# Fitting a nanobody to a helix-turn-helix protein

A surface that mixes greasy side chains, charges and exposed backbone poses an awkward chemical problem: a binder has to cover the nonpolar parts without stranding polar groups away from water. Our target, a helix-turn-helix domain-containing protein, presents such a mixture across helices, strands and loops.

The target sequence: MPAQQKETEHPGLAQVQFLTVAEVATLMRVSKMTVYRLVHSGEMPAVRVGKSFRVPEKAVHAYLENAYYDAG

The starting nanobody: QVQLVESGGGLVQAGGSLRLSCAASGRTSSITGMAWFRQAPGKEREFVAAVFKQGVTLYADSVKGRFTISRDNAKNTVFLQMNSLKPEDTAVYYCAAGTNGRDVTYEDYYHYWGQGTQVTVSS

Predicted complex (target, then binder):
Amino acid sequence: MPAQQKETEHPGLAQVQFLTVAEVATLMRVSKMTVYRLVHSGEMPAVRVGKSFRVPEKAVHAYLENAYYDAG
Amino acid sequence: QVQLVESGGGLVQAGGSLRLSCAASGRTSSITGMAWFRQAPGKEREFVAAVFKQGVTLYADSVKGRFTISRDNAKNTVFLQMNSLKPEDTAVYYCAAGTNGRDVTYEDYYHYWGQGTQVTVSS
Repeated sequence: MPAQQKETEHPGLAQVQFLTVAEVATLMRVSKMTVYRLVHSGEMPAVRVGKSFRVPEKAVHAYLENAYYDAG
Repeated sequence: QVQLVESGGGLVQAGGSLRLSCAASGRTSSITGMAWFRQAPGKEREFVAAVFKQGVTLYADSVKGRFTISRDNAKNTVFLQMNSLKPEDTAVYYCAAGTNGRDVTYEDYYHYWGQGTQVTVSS
């Protein structure tokens, strides 16, 4: 197998709680498509677990806090 | 346009500690995350740890609890504190900086790479 395809262990970090795309969309009150766009653009960090994505909960909260103050 | 310079590698006995540094310069405003990868002889390069501007950190299972990634207030320097080192941690460690992508543990998220610094852990 090519070297680039080996991989990625998804870390079970004690201090990081992950959310699914659906959970993020619900929390932010936006569509799943909006969440996918944020992930693709780099505005929202994510990791792949199988065929799906997980987003650190702290990243969602930090995003919302910045958006609130910018609108403010 | 972004340059990454690693330092802090060296030779250490098993159980010891090292602290790696990575300084970023140039057009750093587009960077959304910084990470360390490593490559042992005869093996593929693998994700070690990352930190993002939201303060979120991620670690590979193999280093969880032993390594700590952190970022300076300057935002352009990242550190990897490596404790309880084992011979299997022997590798060239690369600093990487990314701007976008779908999986932050995968190499194609990271567009800028340092030259690497050797870490050797003797038994």

Numbering runs sequentially along each chain and follows no antibody scheme. The structures and binding effects here may be plausible, but all are computed rather than measured. A script chooses the changes, always in the nanobody, and each variant is compared with the baseline, the best design so far.

## 1. Up, down or flat: how does L58→F/D103→N/T105→P affect binding?

Down, in the prediction. In the baseline, L58 in the binding loop CDR2 rests on target V16 and F18. In CDR3, D103 touches target V47 and R48 and hydrogen-bonds to the latter's backbone, while T105 makes only glancing contact. The variant has no reliable pose, and any of the three changes could be responsible.

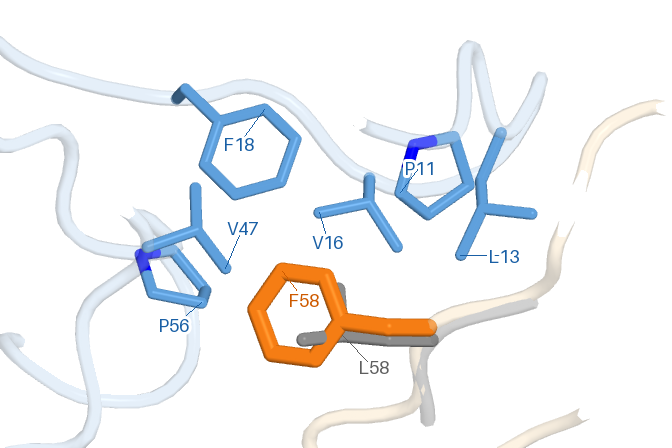
L58→F laid onto the baseline pose near target V16 and F18, with the old side chain gray, the new one orange and target residues blue. Dashes in these pictures mark polar contacts in a single prediction; only those that persist from model to model count as bonds in the text.

## 2. How does L58→Y alter recognition of the target?

Predicted recognition worsens. With this change alone, the model cannot place the nanobody confidently. The nonpolar patch at target V16 and F18 probably suits leucine better than a larger ring tipped with a hydroxyl.

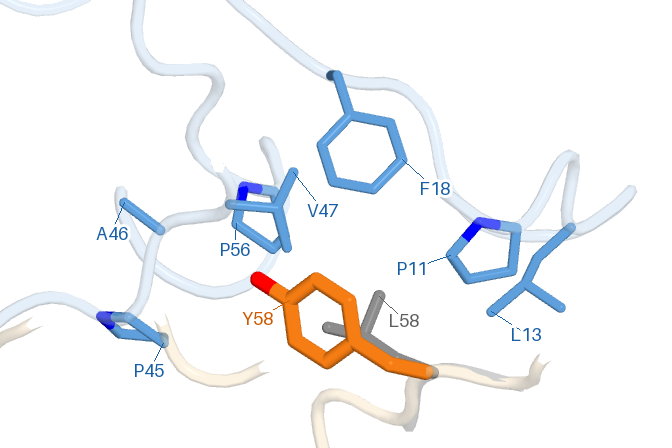
L58→Y laid onto the baseline pose near target L13, F18 and P56.

## 3. If we can only afford variants that improve binding, does L58→Y/G101→S/D103→N qualify?

It doesn't; predicted binding goes down. G101 in CDR3, which skims target V39 and H40, gains a side chain, and D103 loses its charge beside target R48. No dependable pose emerges, but tyrosine at 58 does that alone, so we learn little about the other two changes.

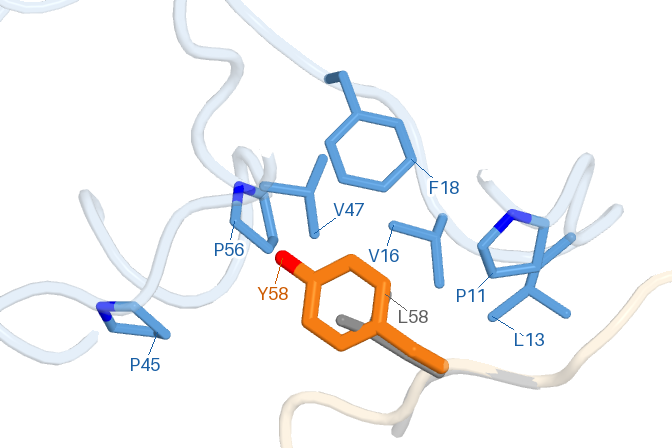
L58→Y laid onto the baseline pose near target V16, F18 and P45.

## 4. Does Q54→L send binding up, down or nowhere?

Up, the model says. Q54 in CDR2 touches target A62 and hydrogen-bonds to the backbone of target E43. Leucine gives up that bond but lies against A62, Y63 and N66 on the target helix, and nanobody T57 gains a backbone hydrogen bond to target K58. Covering the helix with hydrocarbon seems worth the trade. This is the new baseline.

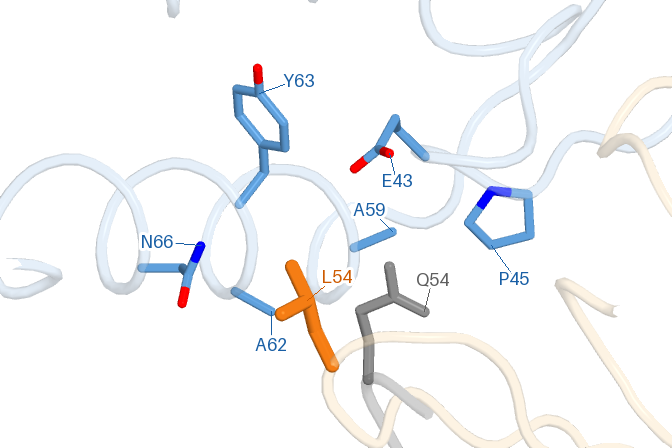
Q54→L with target E43, A62, Y63 and N66.

## 5. What does T32→L/T57→Y do to recognition?

Predicted recognition worsens sharply. T32 in CDR1 sits against target G42, and T57 in CDR2 makes the backbone bond to target K58. Larger side chains may crowd these close approaches, but without a trustworthy pose that remains a guess.

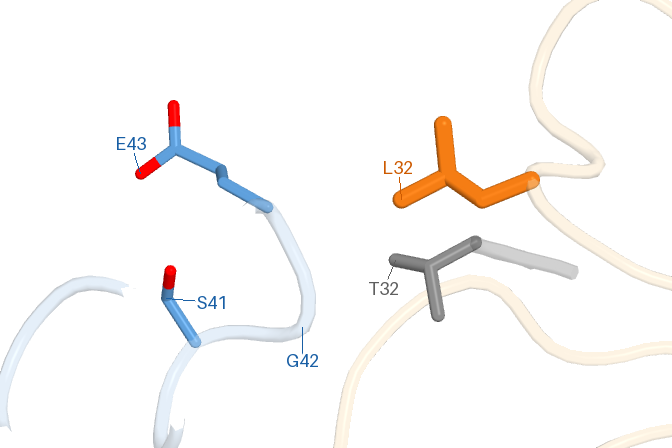
T32→L with target S41, G42 and E43.

## 6. Does R102→G earn a place in our budget?

It doesn't; predicted binding is about flat. R102 in CDR3 leans on target H40 and F53. Glycine loses most of that contact, while neighbouring G101 gains a backbone hydrogen bond with target H40. The two effects may cancel, and the baseline stays.

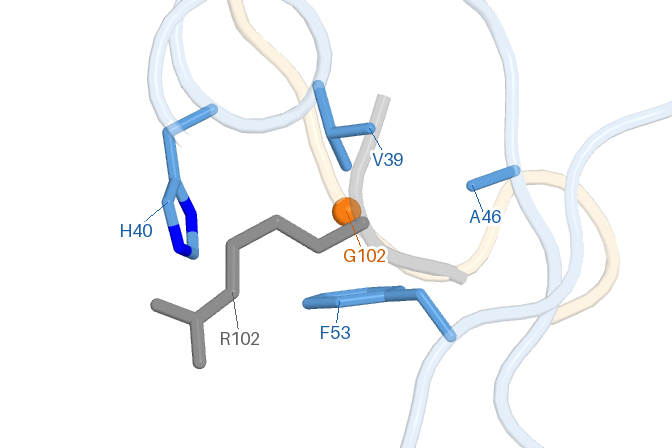
R102→G with target V39, H40, A46 and F53.

## 7. Up, down or flat for L54→I/Y59→N/V104→D?

Far down, as modelled. Besides L54 on the target helix, this alters Y59 in CDR2 and V104 in CDR3, which pair backbone to backbone with target A14 and A46. No convincing pose remains. Putting a charge where V104 covers target P45 looks costly, though no variant tests it alone.

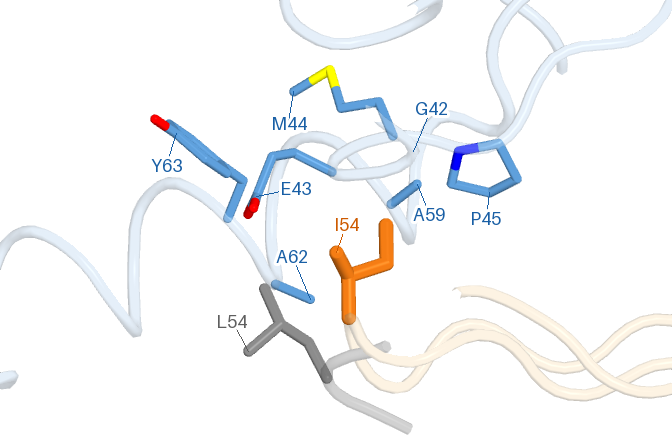
L54→I laid onto the baseline pose near target P45, A62 and Y63.

## 8. How does N100→G change the way the nanobody recognises its target?

Predicted recognition is essentially unchanged. N100 in CDR3 contacts target H40, whereas glycine only brushes the stretch from V39 to G42. Nanobody L54 also loses target Y63, and D103 loses target V47. The asparagine appears dispensable, but the change is not kept.

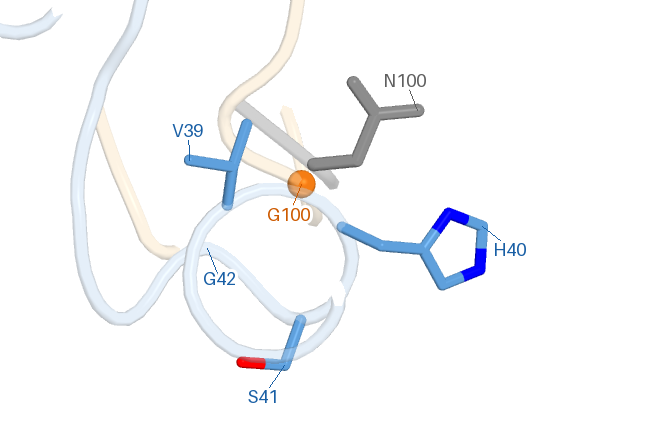
N100→G with target V39, H40, S41 and G42.

## 9. Is T32→V/V56→F/T57→D worth paying for?

No; predicted binding goes down, and the pose is uncertain. T32 loses its hydroxyl beside target G42. In CDR2, a large ring replaces V56 against target K58 and A59, and T57 becomes an acid. Crowding is possible, but the three effects cannot be separated.

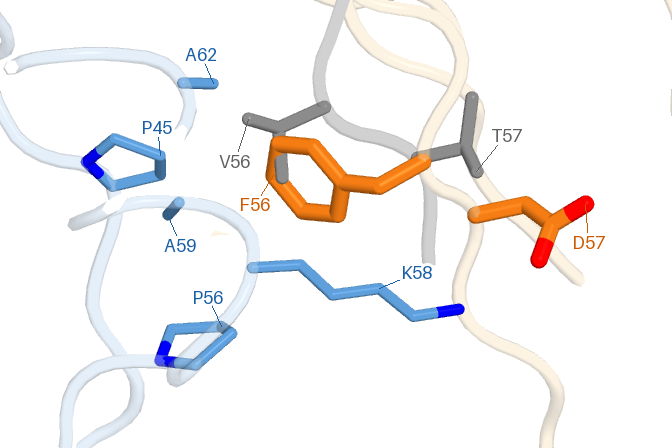
V56→F/T57→D with target P56, K58 and A59.

## 10. Which way does T105→S move binding: up, down or flat?

Flat, by the prediction. Threonine and serine at this CDR3 position both touch target L13, so the extra methyl group seems to add little. The baseline keeps threonine.

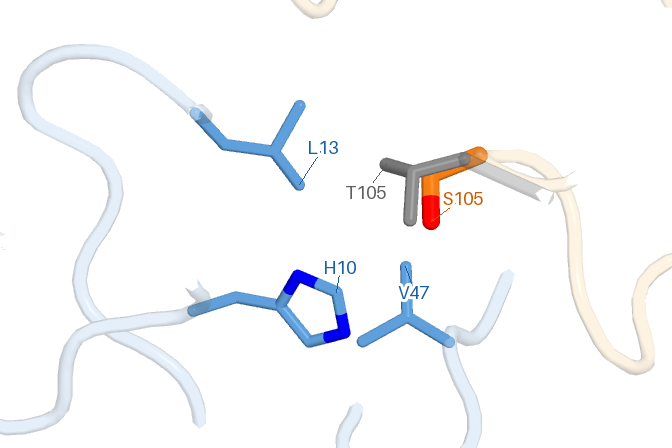
T105→S with target H10, L13 and V47.

## 11. How does recognition respond to L54→Y/G101→A?

It barely moves in the model. Tyrosine keeps leucine's contacts with target A62, Y63 and N66 and adds a hydrogen bond to target E43, which nanobody K53 now touches too. Alanine at 101 loses the backbone bonds that glycine makes here with target V39 and A46. A gain may be masking a loss; neither change is kept.

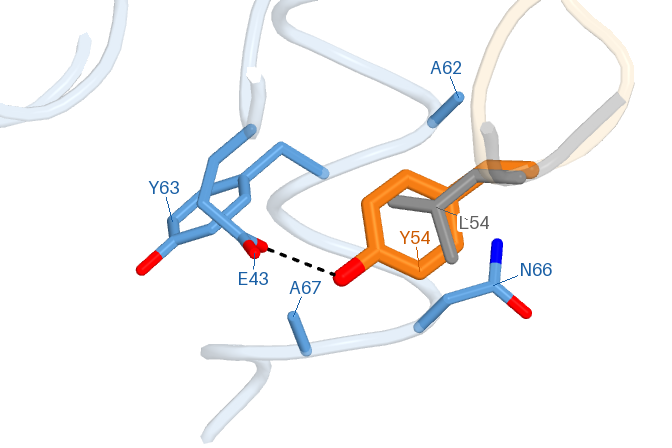
L54→Y with target E43, A62, Y63 and N66.

## 12. On a budget for improvements only, does F52→H/Y106→S qualify?

It qualifies; predicted binding rises greatly. Histidine at 52 in CDR2 keeps phenylalanine's contact with target P45 and adds a hydrogen bond to the backbone of target G42. Position 106 in CDR3 has no lasting target contact before or after. Elsewhere, nanobody V56 gains target P56 and N100 gains S41, while L54 loses N66 and T57 its bond to K58.

A ring that both packs and hydrogen-bonds is an attractive explanation, but serine could contribute indirectly. Both changes enter the baseline.

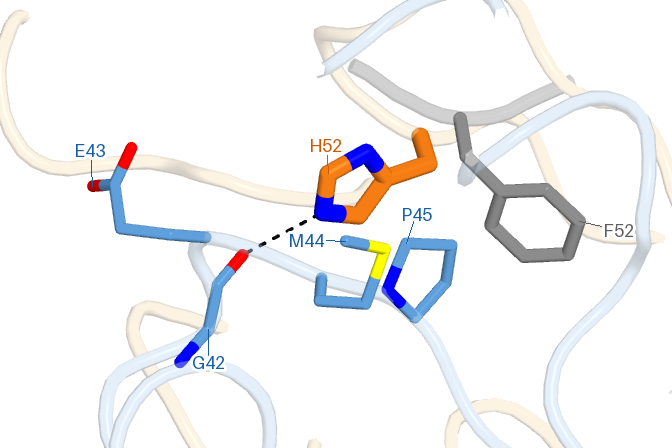
F52→H with target G42, E43, M44 and P45.

## 13. Is binding up, down or flat with N100→S/R102→K?

Computed binding is about flat. Serine touches target S41 as asparagine does. Lysine still lies on target H40 and F53, without arginine's hydrogen bond to H40, which suggests that bond matters little. The baseline stands.

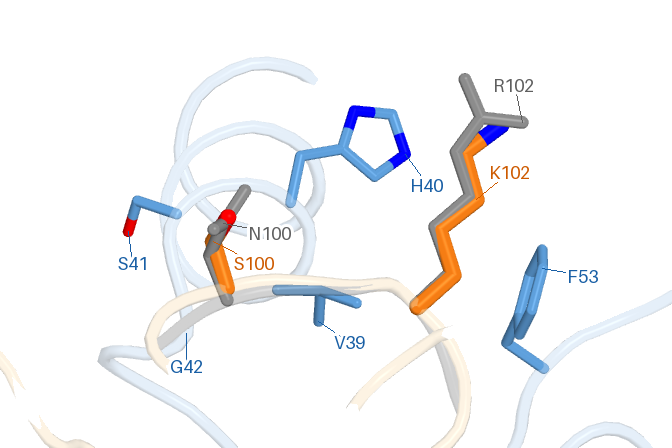
N100→S/R102→K with target H40, S41 and F53.

## 14. How does H52→F/L54→Q/T99→V alter recognition?

Predicted recognition becomes much worse. Phenylalanine loses the bond to target G42, and glutamine keeps target A62 but loses Y63. The salt bridge from nanobody K53 to target E43 also goes, as does R102's packing on target H40. Position 99 in CDR3 only grazes the target either way, so the two reversions are the likelier causes.

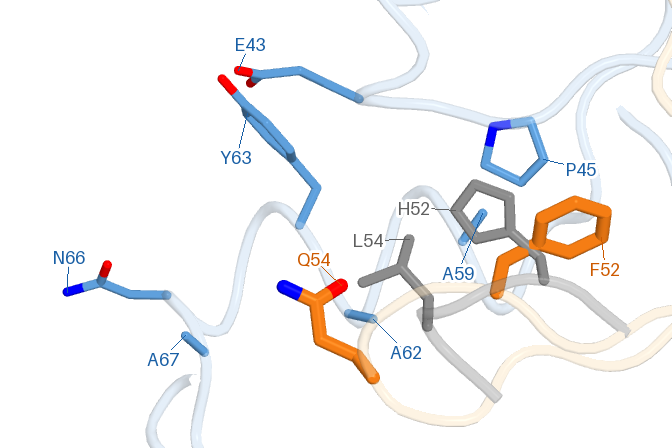
H52→F/L54→Q with target E43, P45, A62 and Y63.

## 15. Would G101→K make the cut?

No; predicted binding falls steeply. Like glycine, lysine hardly touches target V39, H40 and G42. Nanobody R102 loses its packing on target H40, while F47, Y59 and D61 gain contacts at target L13 and A14. The contacts don't explain so large a drop; perhaps the loop needs a shape that glycine adopts more easily.

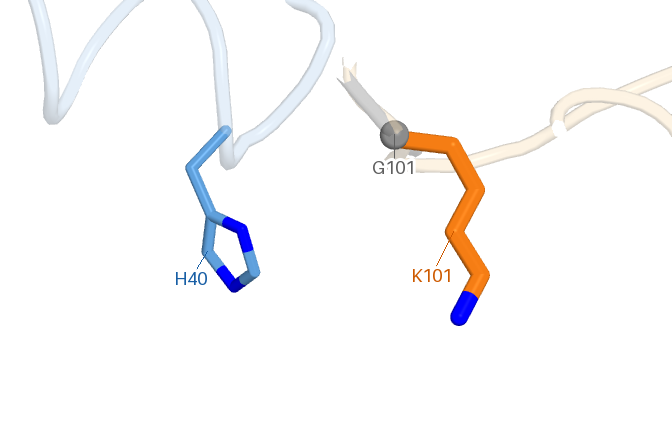
G101→K beside target H40.

## 16. Up, down or flat: what does N100→G/R102→G/H111→D do?

Up, according to the model. Position 100 loses its packing on target S41. Position 102 trades arginine's contacts with target H40 and F53 for a backbone hydrogen bond with target V39, and nanobody H52 gains target M44. Position 111 in CDR3 makes no steady contact in either form.

Three consecutive glycines may let the backbone settle closer to the target. Yet each new glycine is neutral alone on an earlier baseline, and D111 is never tested separately, so credit stays shared. All three changes carry forward.

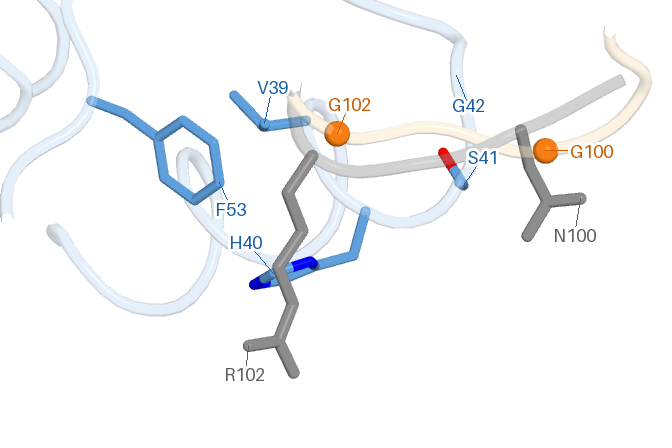
N100→G/R102→G with target V39, H40, S41 and F53.

## 17. What happens to recognition with T32→H/L54→F/G101→S?

It worsens greatly in the prediction. H32 adds a hydrogen bond to the backbone of target S41, F54 extends to target N66, and H52 gains target E43. But S101 loses glycine's backbone bond with target H40, V56 loses target P56, and T105 loses target V47. Position 101 is a reasonable suspect, though it is not isolated here.

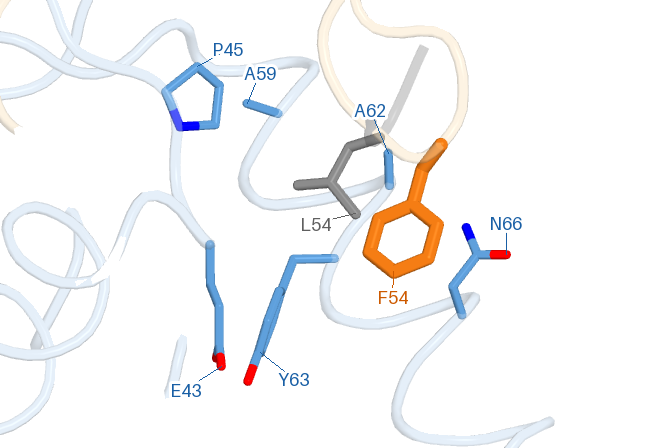
L54→F with target A62, Y63 and N66.

## 18. Does G101→F deserve a share of the budget?

It doesn't; predicted binding goes far down. The ring lies against target H40, but glycine's backbone bond to that residue disappears, and nanobody H52 loses target M44. A bulky side chain probably disturbs the loop's close fit.

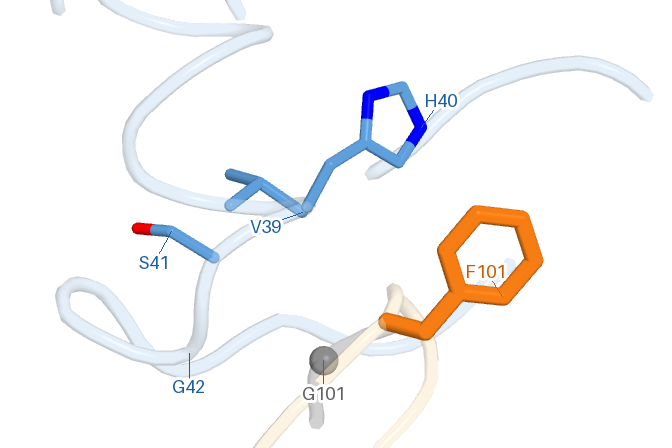
G101→F with target V39, H40, S41 and G42.

## 19. Does L54→Q/G102→Y leave binding up, down or flat?

Far down, as computed. Glutamine keeps target A62 and Y63 and bonds to the backbone of target E43. Tyrosine covers target V39, H40 and F53 but gives up the backbone bond with V39, and T105 loses target V47. Either change could be costly: glutamine already trails leucine in variant 4, and tyrosine may displace the loop.

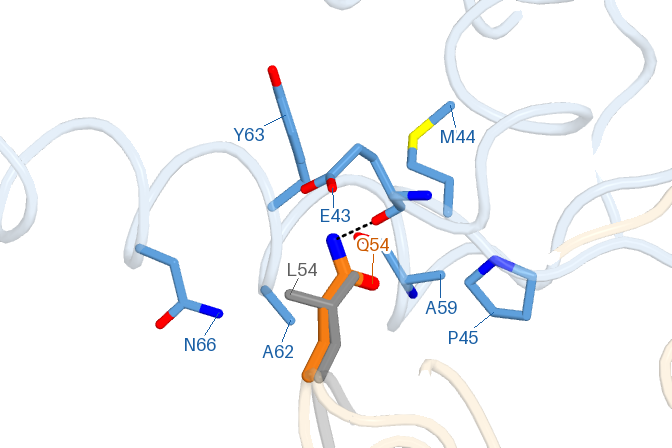
L54→Q with target E43, A62, Y63 and N66.

## What this target wants

Variant 16 is the best design overall, carrying F52→H/Q54→L/N100→G/R102→G/Y106→S/H111→D. It is predicted to bind far better than the starting nanobody, with a confidently modelled interface.

Its sequence: QVQLVESGGGLVQAGGSLRLSCAASGRTSSITGMAWFRQAPGKEREFVAAVHKLGVTLYADSVKGRFTISRDNAKNTVFLQMNSLKPEDTAVYYCAAGTGGGDVTSEDYYDYWGQGTQVTVSS

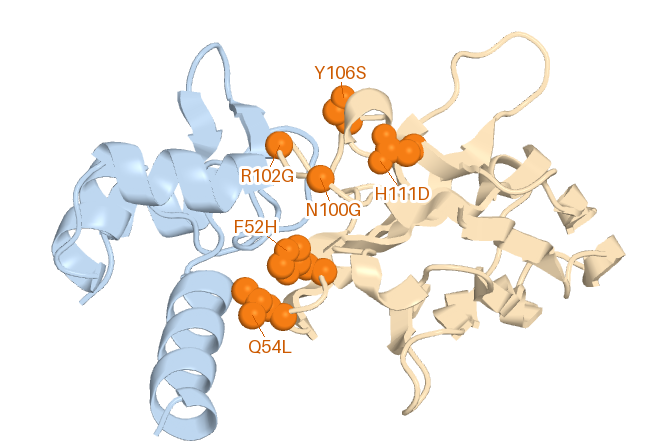
The final complex, with the target pale blue, the nanobody pale orange and side chains that differ from the start shown as orange spheres.

In CDR2, the predictions favor moderately sized nonpolar side chains: L54 on target A62 and Y63, V56 on target P56, K58 and A59, and L58 on target V16 and F18. Beside them, H52 packs on target M44 and P45 while bonding to the G42 backbone, although its benefit is only seen together with S106. K53 supplies a positive charge for target E43.

In CDR3, they favor access to the target's backbone. G101 and G102 bond to target H40 and V39, D103 to R48, and V104 to A46 while covering P45. Positions 100, 102 and 105 tolerate some substitution.

The changes most clearly disfavored are bulky side chains at 101, tyrosine at 58 and glutamine in place of leucine at 54. Replacing T32, V56, T57, D103 or V104 also looks risky, though only combined changes test them. Above all, the predictions argue against adding side-chain contact at the expense of CDR3's close backbone fit.